The target was bacterial ferrous iron transport protein A.

Target sequence: MNLDTLPIRASARITSIDWTAIPETEGHRLRSLGFDAGVKVQALHKGILFWRDPIAVRIGRMTVALRRKVAIAINCEQDT

Starting antibody Fv, numbered sequentially along each chain: VH: EVQLVESGGGLVQPGGSLRLSCAASGFTISLGLMSWVRQAPGKGLEWVSVILVDGQIYYADSVKGRFTISRHNSKNTLYLQMNSLRAEDTAVYYCARFLNDSVVWGQGTTVTVSS VL: DIVMTQSPSFLSASVGDRVTITCRASQGIDSKYFAWYQQKPGKAPKLLIYAASKLYSGVPSRFSGSGSGTEFTLTISSLQPEDFATYYCQQADDDGPGTFGQGTKLEIK

The predicted pose of the binder on its target:
Amino acid sequence: MNLDTLPIRASARITSIDWTAIPETEGHRLRSLGFDAGVKVQALHKGILFWRDPIAVRIGRMTVALRRKVAIAINCEQDT
Amino acid sequence: EVQLVESGGGLVQPGGSLRLSCAASGFTISLGLMSWVRQAPGKGLEWVSVILVDGQIYYADSVKGRFTISRHNSKNTLYLQMNSLRAEDTAVYYCARFLNDSVVWGQGTTVTVSS
Amino acid sequence: DIVMTQSPSFLSASVGDRVTITCRASQGIDSKYFAWYQQKPGKAPKLLIYAASKLYSGVPSRFSGSGSGTEFTLTISSLQPEDFATYYCQQADDDGPGTFGQGTKLEIK
């Protein structure tokens, strides 16, 4: 599964990131924020009203907003 | 109870400035997408500015360079600094929180730009 | 930008009538990101329907939504006096913040 399909409030471990599907500037930002294989994330909020694109995730102690095209490129395995 | 209360509207001359405030209660403003949405007299709704949960900011082209959105998390308050005001900025300004399939609107504050 | 066009712009109807308001999008949109709002004079908008057809919490069941692609409808099956308002459609299926239709003003005879 990927971060776009992770249910709201669900936690997951990143398994892989397709950096080639992520714009170079956004990819640099994500690396600096600590996105990498093995890192834990939690889905907080998804855009449904007003703007579909922003999805909010927690990584470490930070909250990060991702465009959905970026979230699709981040594969993960949901925690049980 | 989730509430948003706008303030700071008024009458101002073209080229003037105003600062709008939106005080939130019942939730933490950094947990949702916060937006200013305006409605000119007799017209529809138009988004003005957006601040995301991580602080990323977006403006409508009509206000870019003149308006600045900000939030003060410890005061649980959203702001809109409006500079170089024009007649076409005359509107009711709403503060809104968008969170998943939920929206909360304030009551609005009226800005009138007239000589 | 996706332009949302509502019809009619103005509608007059009697209590008990079935009314339908249409919203057309300038390009196809995913119905998951389509919403209807109600706005009464001097008040902020209220969400009625999201995802084209899902009733928001507390919205009376006389309100319903349908449609997909470029055409969406809001239906009030039996008009009540409190339904006097302006109705707006909104899409959120764009690269930027969503846009609203121009509104449909519903007057009760």
């Amino acid at each position: 599964m990927n971060l776009d399909t992770l249910p709201i409030r669900a936690s997951a471990r990143i398994t892989s990131i397709d950096w080639t599907a992520i714009p170079e500037t956004e990819g640099h930002r994500l690396r600096s924020l600590g996105f990498d294989a093995g890192v834990k994330v939690q889905a907080l909020h998804k855009g449904i009203l007003f703007w579909r694109d922003p999805i909010a995730v927690r990584i470490g102690r930070m909250t990060v907003a991702l465009r959905r095209k970026v979230a699709i490129a981040i594969n993960c395995e949901q925690d049980t | 109870e989730v509430q948003l209360v706008e303030s700071g509207g008024g009458l101002v001359q073209p080229g003037g400035s105003l600062r709008l405030s939106c005080a939130a209660s019942g939730f933490t403003i950094s947990l949702g997408l916060m937006s200013w949405v305006r409605q000119a007299p007799g017209k529809g709704l138009e988004w003005v500015s957006v601040i995301l949960v991580d602080g990323q900011i977006y403006y409508a082209d009509s206000v870019k360079g003149r308006f600045t959105i900000s939030r003060h998390n410890s005061k649980n308050t959203l702001y809109l600094q409006m500079n170089s005001l024009r007649a076409e900025d005359t509107a009711v300004y709403y503060c809104a929180r968008f969170l998943n399939d939920s929206v909360v609107w304030g009551q609005g504050t009226t800005v009138t730009v007239s000589s | 930008d996706i332009v949302m066009t509502q019809s009619p712009s103005f509608l007059s109807a009697s209590v008990g009538d079935r009314v339908t308001i249409t919203c057309r999008a300038s390009q196809g949109i995913d119905s998951k990101y389509f919403a209807w709002y109600q706005q009464k004079p001097g008040k902020a908008p209220k969400l009625l329907i999201y995802a084209a057809s899902k009733l928001y919490s507390g919205v009376p069941s006389r309100f319903s939504g349908s449609g997909s692609g470029t055409e969406f409808t809001l239906t009030i099956s039996s008009l009540q006096p409190e339904d006097f308002a302006t109705y707006y459609c909104q899409q959120a299926d764009d690269d930027g913040p969503g846009t609203f239709g121009q509104g449909t003003k519903l007057e009760i005879k």

All structures and binding outcomes described here were computational predictions, and none was measured experimentally.

## Heavy-chain Leu52Arg

The heavy-chain Leu52Arg mutant was predicted to bind far worse than the starting sequence, which remained the parent. In CDR-H2, the leucine had rested against target Trp51, Pro54 and Ala65. The mutant could not be placed reliably on the target, but a long, charged side chain probably suited this nonpolar patch poorly.

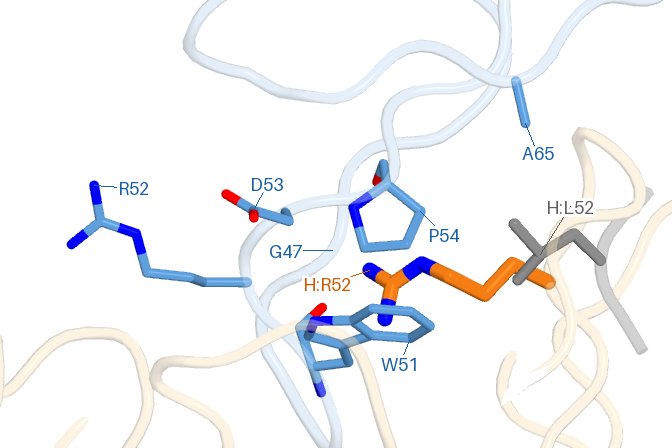
Heavy-chain Leu52Arg overlaid on the parent pose, with the old side chain in gray, the new one in orange and target residues, including Trp51, Pro54 and Ala65, in blue. Dashes in these pictures mark polar contacts in a single prediction; the discussion ignores those that don't recur across predictions.

## Heavy-chain Leu31Asn

With heavy-chain Leu31Asn in CDR-H1, the antibody was predicted to bind better, and this mutant became the parent sequence. Leucine had only grazed target His45, whereas asparagine formed a hydrogen bond to it through its backbone. The smaller, polar residue may therefore have helped indirectly, by letting the loop settle against the target.

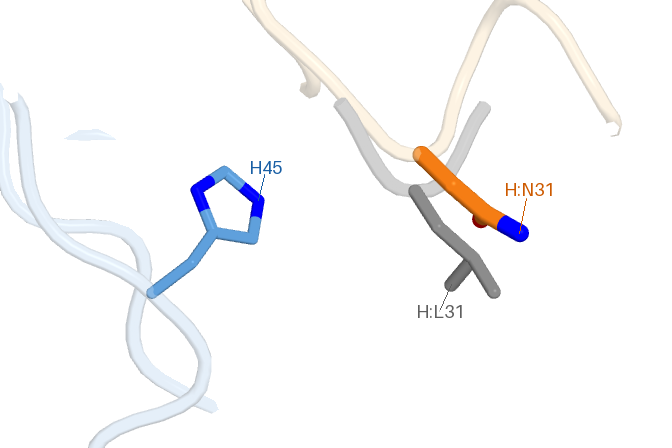
Heavy-chain Leu31Asn beside target His45.

## Heavy-chain Asn100Ser

Heavy-chain Asn100Ser made predicted binding much worse and was discarded. This CDR-H3 asparagine had contacted target Ile8 and His45 and bonded to the backbone of target Lys46 through both its main chain and its side chain. No dependable pose emerged with serine, which was plausibly too short to replace the amide's hydrogen bond.

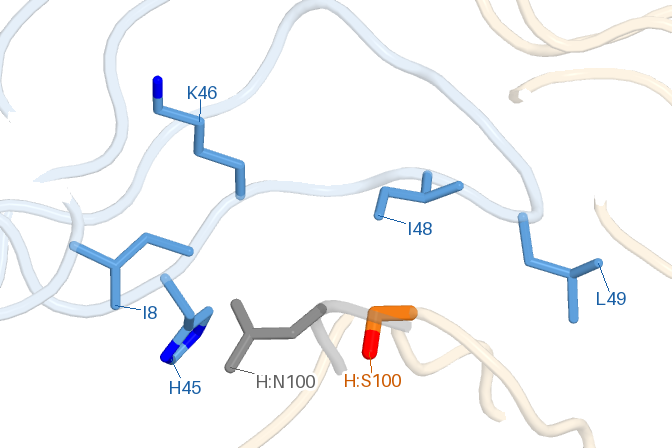
Heavy-chain Asn100Ser with target Ile8, His45 and Lys46.

## Heavy-chain Ser35Thr and light-chain Gly98Arg

The mutant combining heavy-chain Ser35Thr with light-chain Gly98Arg was predicted to bind far worse, and neither mutation was kept. Both original residues had met target Phe50, the CDR-H1 serine by packing and the CDR-L3 glycine by a hydrogen bond between backbones. Added bulk may have crowded that phenylalanine, although the mutant lacked a reliable pose and the two effects could not be separated.

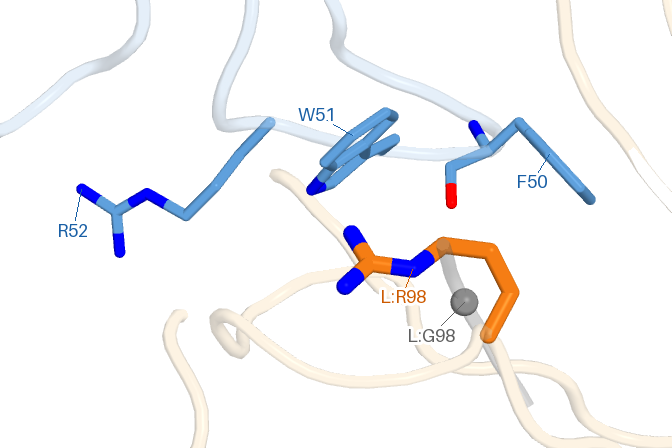
Light-chain Gly98Arg overlaid on the parent pose near target Phe50, Trp51 and Arg52.

## Heavy-chain Leu33Phe and Tyr58Leu

Together, heavy-chain Leu33Phe and Tyr58Leu gave better predicted binding, and both entered the parent sequence. At position 33 in CDR-H1, leucine had touched target Phe50 and Trp51, while phenylalanine spread across Lys46, Gly47, Phe50 and Pro54. At position 58 in CDR-H2, leucine kept the contact with target Trp51 and added Arg52.

Nearby packing also shifted, as heavy-chain Leu52 gained target Phe50 and heavy-chain Ser35 lost it. The broad aromatic ring offered a plausible explanation for the gain, but neither mutation was tested alone.

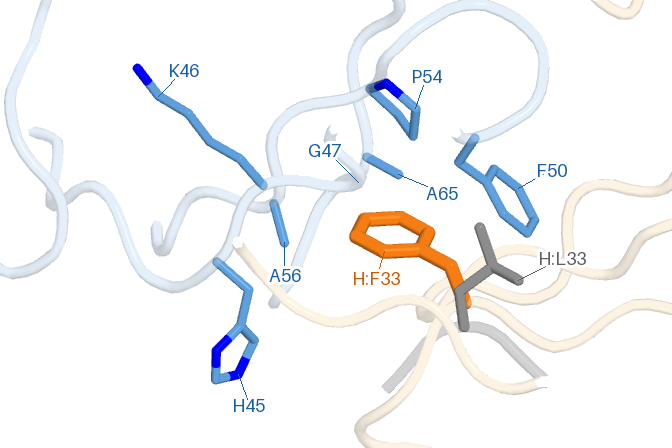
Heavy-chain Leu33Phe among target Lys46, Gly47, Phe50 and Pro54.

## Heavy-chain Leu58Tyr and light-chain Ala92His

A mutant carrying the heavy-chain reversion Leu58Tyr and light-chain Ala92His was predicted to bind better and replaced the parent sequence. The restored tyrosine contacted target Trp51 and Arg52, just as leucine had. In CDR-L3, histidine retained alanine's packing against target Leu49 and added a hydrogen bond to target Asp53, which a methyl group cannot make.

Heavy-chain Asn100 also gained a backbone bond with target Ile48, while light-chain Asp30 lost a salt bridge to target Arg68. The new hydrogen bonds may have outweighed the losses, though the histidine's share was not isolated.

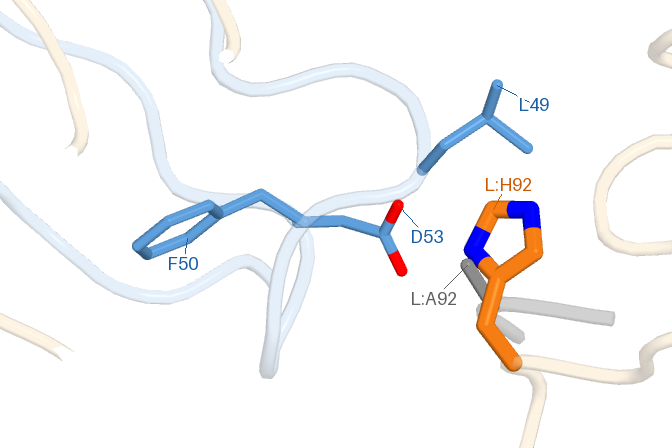
Light-chain Ala92His with target Leu49, Phe50 and Asp53.

## Heavy-chain Phe33Leu and light-chain Gly96Thr

Pairing heavy-chain Phe33Leu with light-chain Gly96Thr produced a mutant predicted to bind far worse, so the parent sequence stood. Leucine retained target Phe50 but gave up the ring's contacts with His45, Lys46, Gly47 and Pro54. In CDR-L3, the backbone hydrogen bond at position 96 moved from target Arg52 to Trp51, and light-chain His92 lost its bond to target Asp53. Reduced packing, a rearranged loop or both could have been responsible.

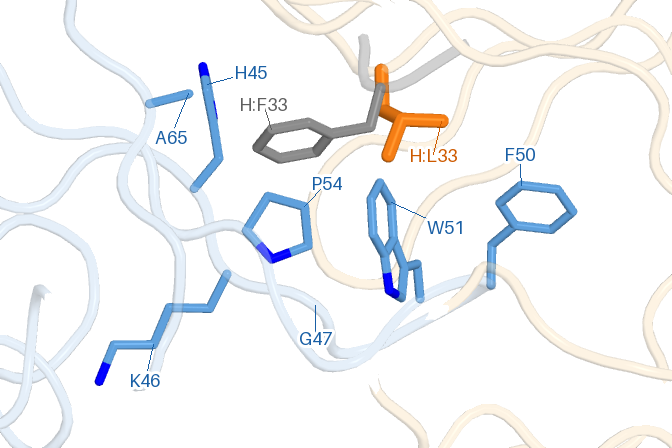
Heavy-chain Phe33Leu with target His45, Lys46, Gly47, Phe50 and Pro54.

## Heavy-chain Phe33Tyr and Tyr58Ile

Predicted binding was much worse with heavy-chain Phe33Tyr and Tyr58Ile, and the pair was dropped. Tyrosine at position 33 preserved the ring's packing and added a hydrogen bond to the backbone of target Ala56. Isoleucine at position 58 kept target Trp51 but lost Arg52, and heavy-chain Trp47 and Val50 both lost target Trp51. The extra bond apparently failed to offset this disturbed packing, which either mutation might have caused.

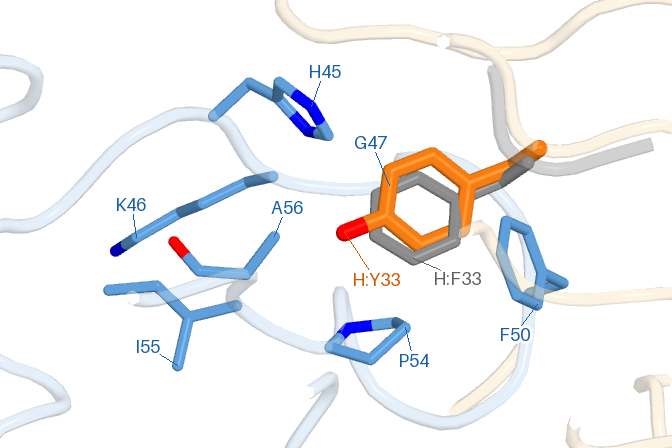
Heavy-chain Phe33Tyr near target Phe50, Pro54 and Ala56.

## Heavy-chain Leu52Arg and Tyr59Gly

The CDR-H2 double mutant, heavy-chain Leu52Arg with Tyr59Gly, was predicted to bind far worse and was set aside. The leucine had contacted target Phe50, Pro54 and Ala65, whereas the tyrosine had only brushed Trp51. No trustworthy pose was obtained. Given its earlier effect alone, the arginine may have sufficed, although glycine could also have loosened the local fold.

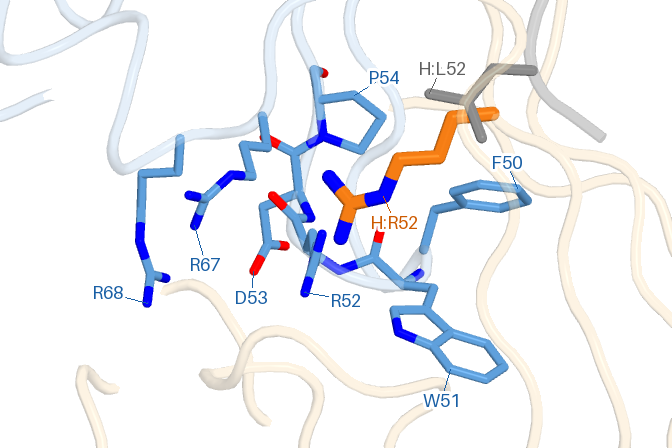
Heavy-chain Leu52Arg superimposed on the parent pose near target Phe50, Trp51 and Pro54.

## Heavy-chain Leu99Phe

Heavy-chain Leu99Phe in CDR-H3 yielded an antibody predicted to bind better, which became the parent sequence. Both side chains lay against target His45, but a flat aromatic ring may have matched the imidazole more closely. Heavy-chain Phe33 additionally reached target Ala56 and Ala65, suggesting that part of the benefit came from a closer fit nearby.

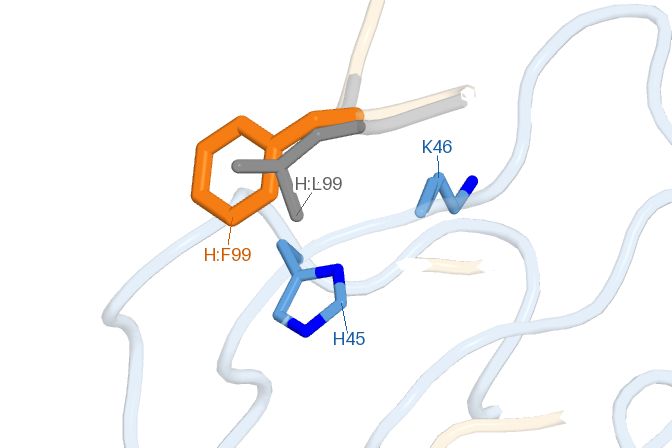
Heavy-chain Leu99Phe beside target His45 and Lys46.

## Heavy-chain Phe98Arg

The heavy-chain Phe98Arg mutant was predicted to bind much worse and was not retained. The CDR-H3 phenylalanine had packed against target Leu49 and Phe50, whereas arginine met Gly47, Ile48 and Leu49. Heavy-chain Phe33, Val50 and Leu52 lost target Phe50 as well, so the charge appeared to disrupt the wider hydrophobic pocket around that ring.

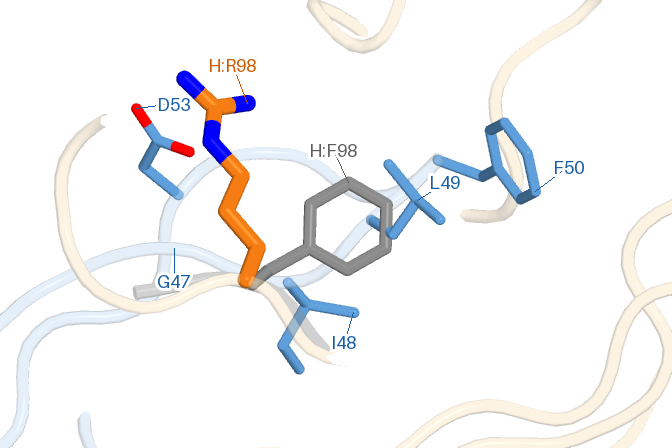
Heavy-chain Phe98Arg with target Gly47, Ile48, Leu49 and Phe50.

## Heavy-chain Asp54Glu

Heavy-chain Asp54Glu led to far worse predicted binding, leaving the parent sequence unchanged. The CDR-H2 aspartate had formed a salt bridge with target Arg29, contacted Val64 and Ala65, and hydrogen-bonded to the Ala65 backbone. Glutamate preserved the charge but gave no reliable pose. Its extra methylene probably prevented the carboxylate from satisfying both polar partners at once.

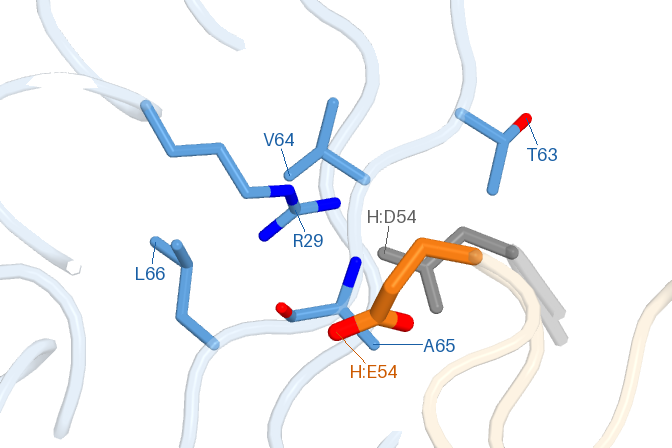
Heavy-chain Asp54Glu overlaid on the parent pose near target Arg29, Val64 and Ala65.

## Light-chain Pro97Val

With light-chain Pro97Val, the antibody was predicted to bind far worse, and proline was kept. The proline had lain against target Trp51, while valine made no consistent contact. Other contacts shifted, and heavy-chain Trp47 lost target Phe50. Because proline restricts the backbone, it may have shaped CDR-L3 as well as providing a surface for the indole.

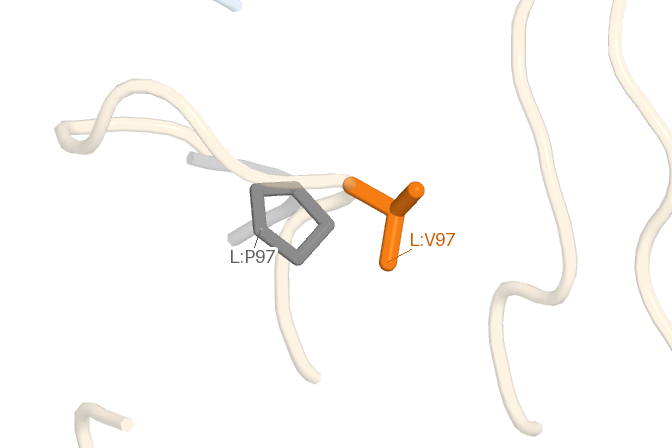
Light-chain Pro97Val with the parent overlaid on the mutant pose and no target residue close enough to be drawn.

## Heavy-chain Asp101Ala

The heavy-chain Asp101Ala mutant was predicted to bind about as well as the parent sequence, which was retained. Aspartate and alanine each made only glancing contact with target Ile48, suggesting that this CDR-H3 carboxylate contributed little to the interface.

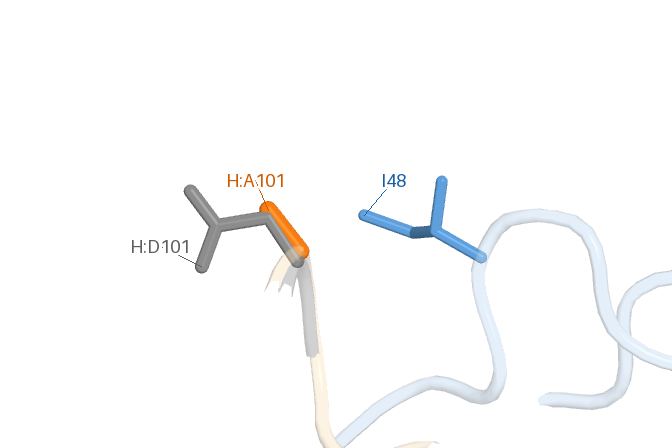
Heavy-chain Asp101Ala near target Ile48.

## Heavy-chain Asp54Gly

Heavy-chain Asp54Gly was predicted to make binding much worse and was rejected. Glycine only skimmed target Arg29 and Thr63, losing both the salt bridge and the bond to the target Ala65 backbone. Heavy-chain Gln56 lost its own bond to that backbone too. Taken with the glutamate mutant, this suggested that the site required both a carboxylate and the shorter reach of aspartate.

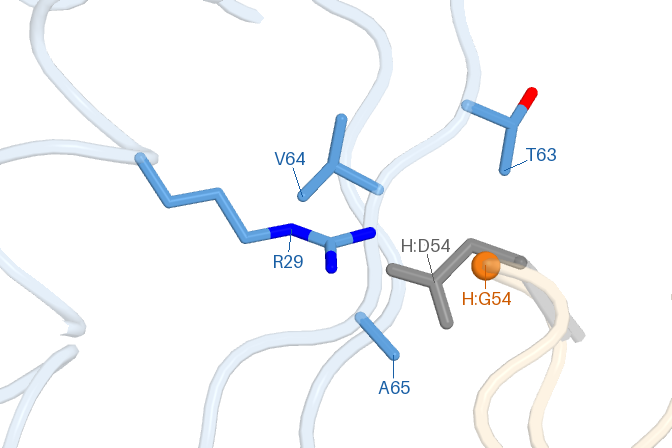
Heavy-chain Asp54Gly with target Arg29, Thr63, Val64 and Ala65.

## Heavy-chain Val50Trp

The antibody bearing heavy-chain Val50Trp was predicted to bind far worse and was not carried forward. The CDR-H2 valine had touched target Phe50 and Trp51, but tryptophan reached only Phe50, and heavy-chain Trp47 in the framework lost both. The larger side chain probably overfilled the space that accommodated the target's rings.

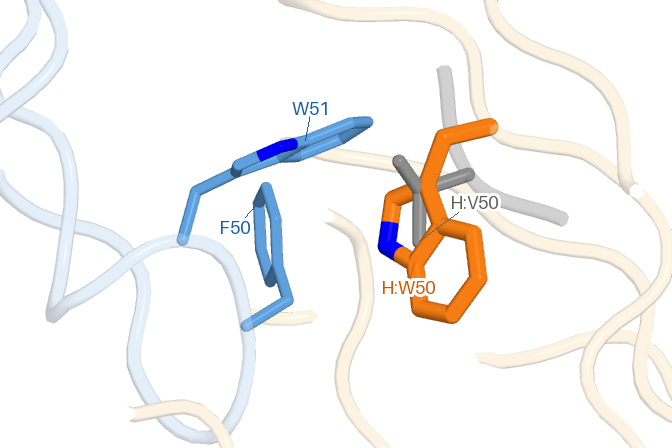
Heavy-chain Val50Trp beside target Phe50 and Trp51.

## Heavy-chain Asp101Phe and light-chain Pro97Tyr

Combining heavy-chain Asp101Phe with light-chain Pro97Tyr gave far worse predicted binding, and neither was adopted. Phenylalanine turned a marginal contact with target Ile48 into packing, and tyrosine maintained proline's contact with target Trp51. However, heavy-chain Trp47, Leu52 and Tyr58 lost target Phe50, Pro54 and Arg52, respectively, and light-chain Lys32 approached the similarly charged target Arg68. A structural role for proline would fit both this and the valine mutant, although the phenylalanine could also have contributed.

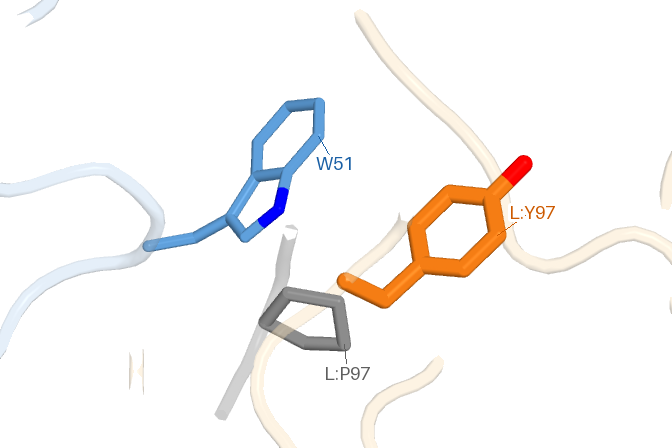
Light-chain Pro97Tyr beside target Trp51.

## What the predictions favored

The best design carried heavy-chain Leu31Asn, Leu33Phe and Leu99Phe together with light-chain Ala92His. It was predicted to bind far better than the starting antibody, and its interface was modelled with confidence.

Final sequence: VH: EVQLVESGGGLVQPGGSLRLSCAASGFTISNGFMSWVRQAPGKGLEWVSVILVDGQIYYADSVKGRFTISRHNSKNTLYLQMNSLRAEDTAVYYCARFFNDSVVWGQGTTVTVSS VL: DIVMTQSPSFLSASVGDRVTITCRASQGIDSKYFAWYQQKPGKAPKLLIYAASKLYSGVPSRFSGSGSGTEFTLTISSLQPEDFATYYCQQHDDDGPGTFGQGTKLEIK

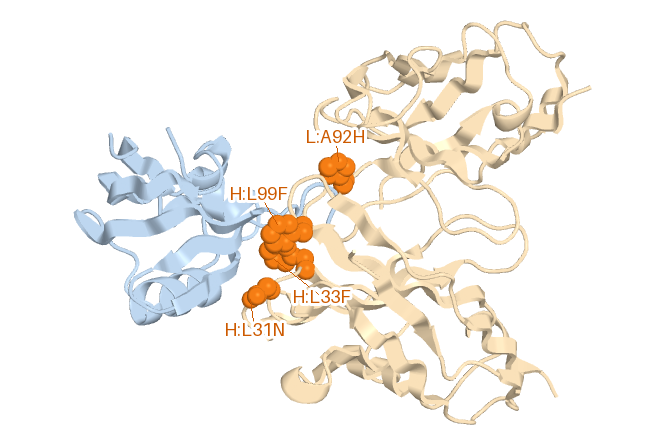
The final complex, with the target in pale blue, the antibody in pale orange and side chains that differ from the start as orange spheres.

The predictions favored a closely fitted, largely nonpolar cradle for the target loop bearing Leu49, Phe50 and Trp51. Heavy-chain Phe33, Trp47, Tyr58 and Phe98 supplied aromatic surfaces, while heavy-chain Val50 and Leu52 and light-chain Pro97 supplied compact aliphatic ones. Beside target His45, single mutations supported asparagine over leucine at heavy-chain position 31 and phenylalanine over leucine at position 99. Support for heavy-chain Phe33 and light-chain His92 came only from paired mutations.

Around this core, the predictions favored polar groups of suitable reach: heavy-chain Asp54 for target Arg29 and the Ala65 backbone, heavy-chain Asn100 for the target Lys46 backbone, and light-chain His92 for target Asp53. Light-chain Gly96 bonded to the backbone of target Arg52. Light-chain Asp93 and Asp95, though never varied, formed salt bridges, the former with target Arg68 and the latter with Arg52 and Arg67.

The changes to avoid, according to the predictions, were arginine at heavy-chain positions 52 and 98, a bulky ring at heavy-chain position 50, lengthening or removing the heavy-chain Asp54 side chain, shortening heavy-chain Asn100, and replacing light-chain Pro97. Substitutions of light-chain Gly96 and Gly98 also fared poorly, though each was tested only in a pair. An added contact was of little use when the surrounding packing on target Phe50 and Trp51 was disrupted.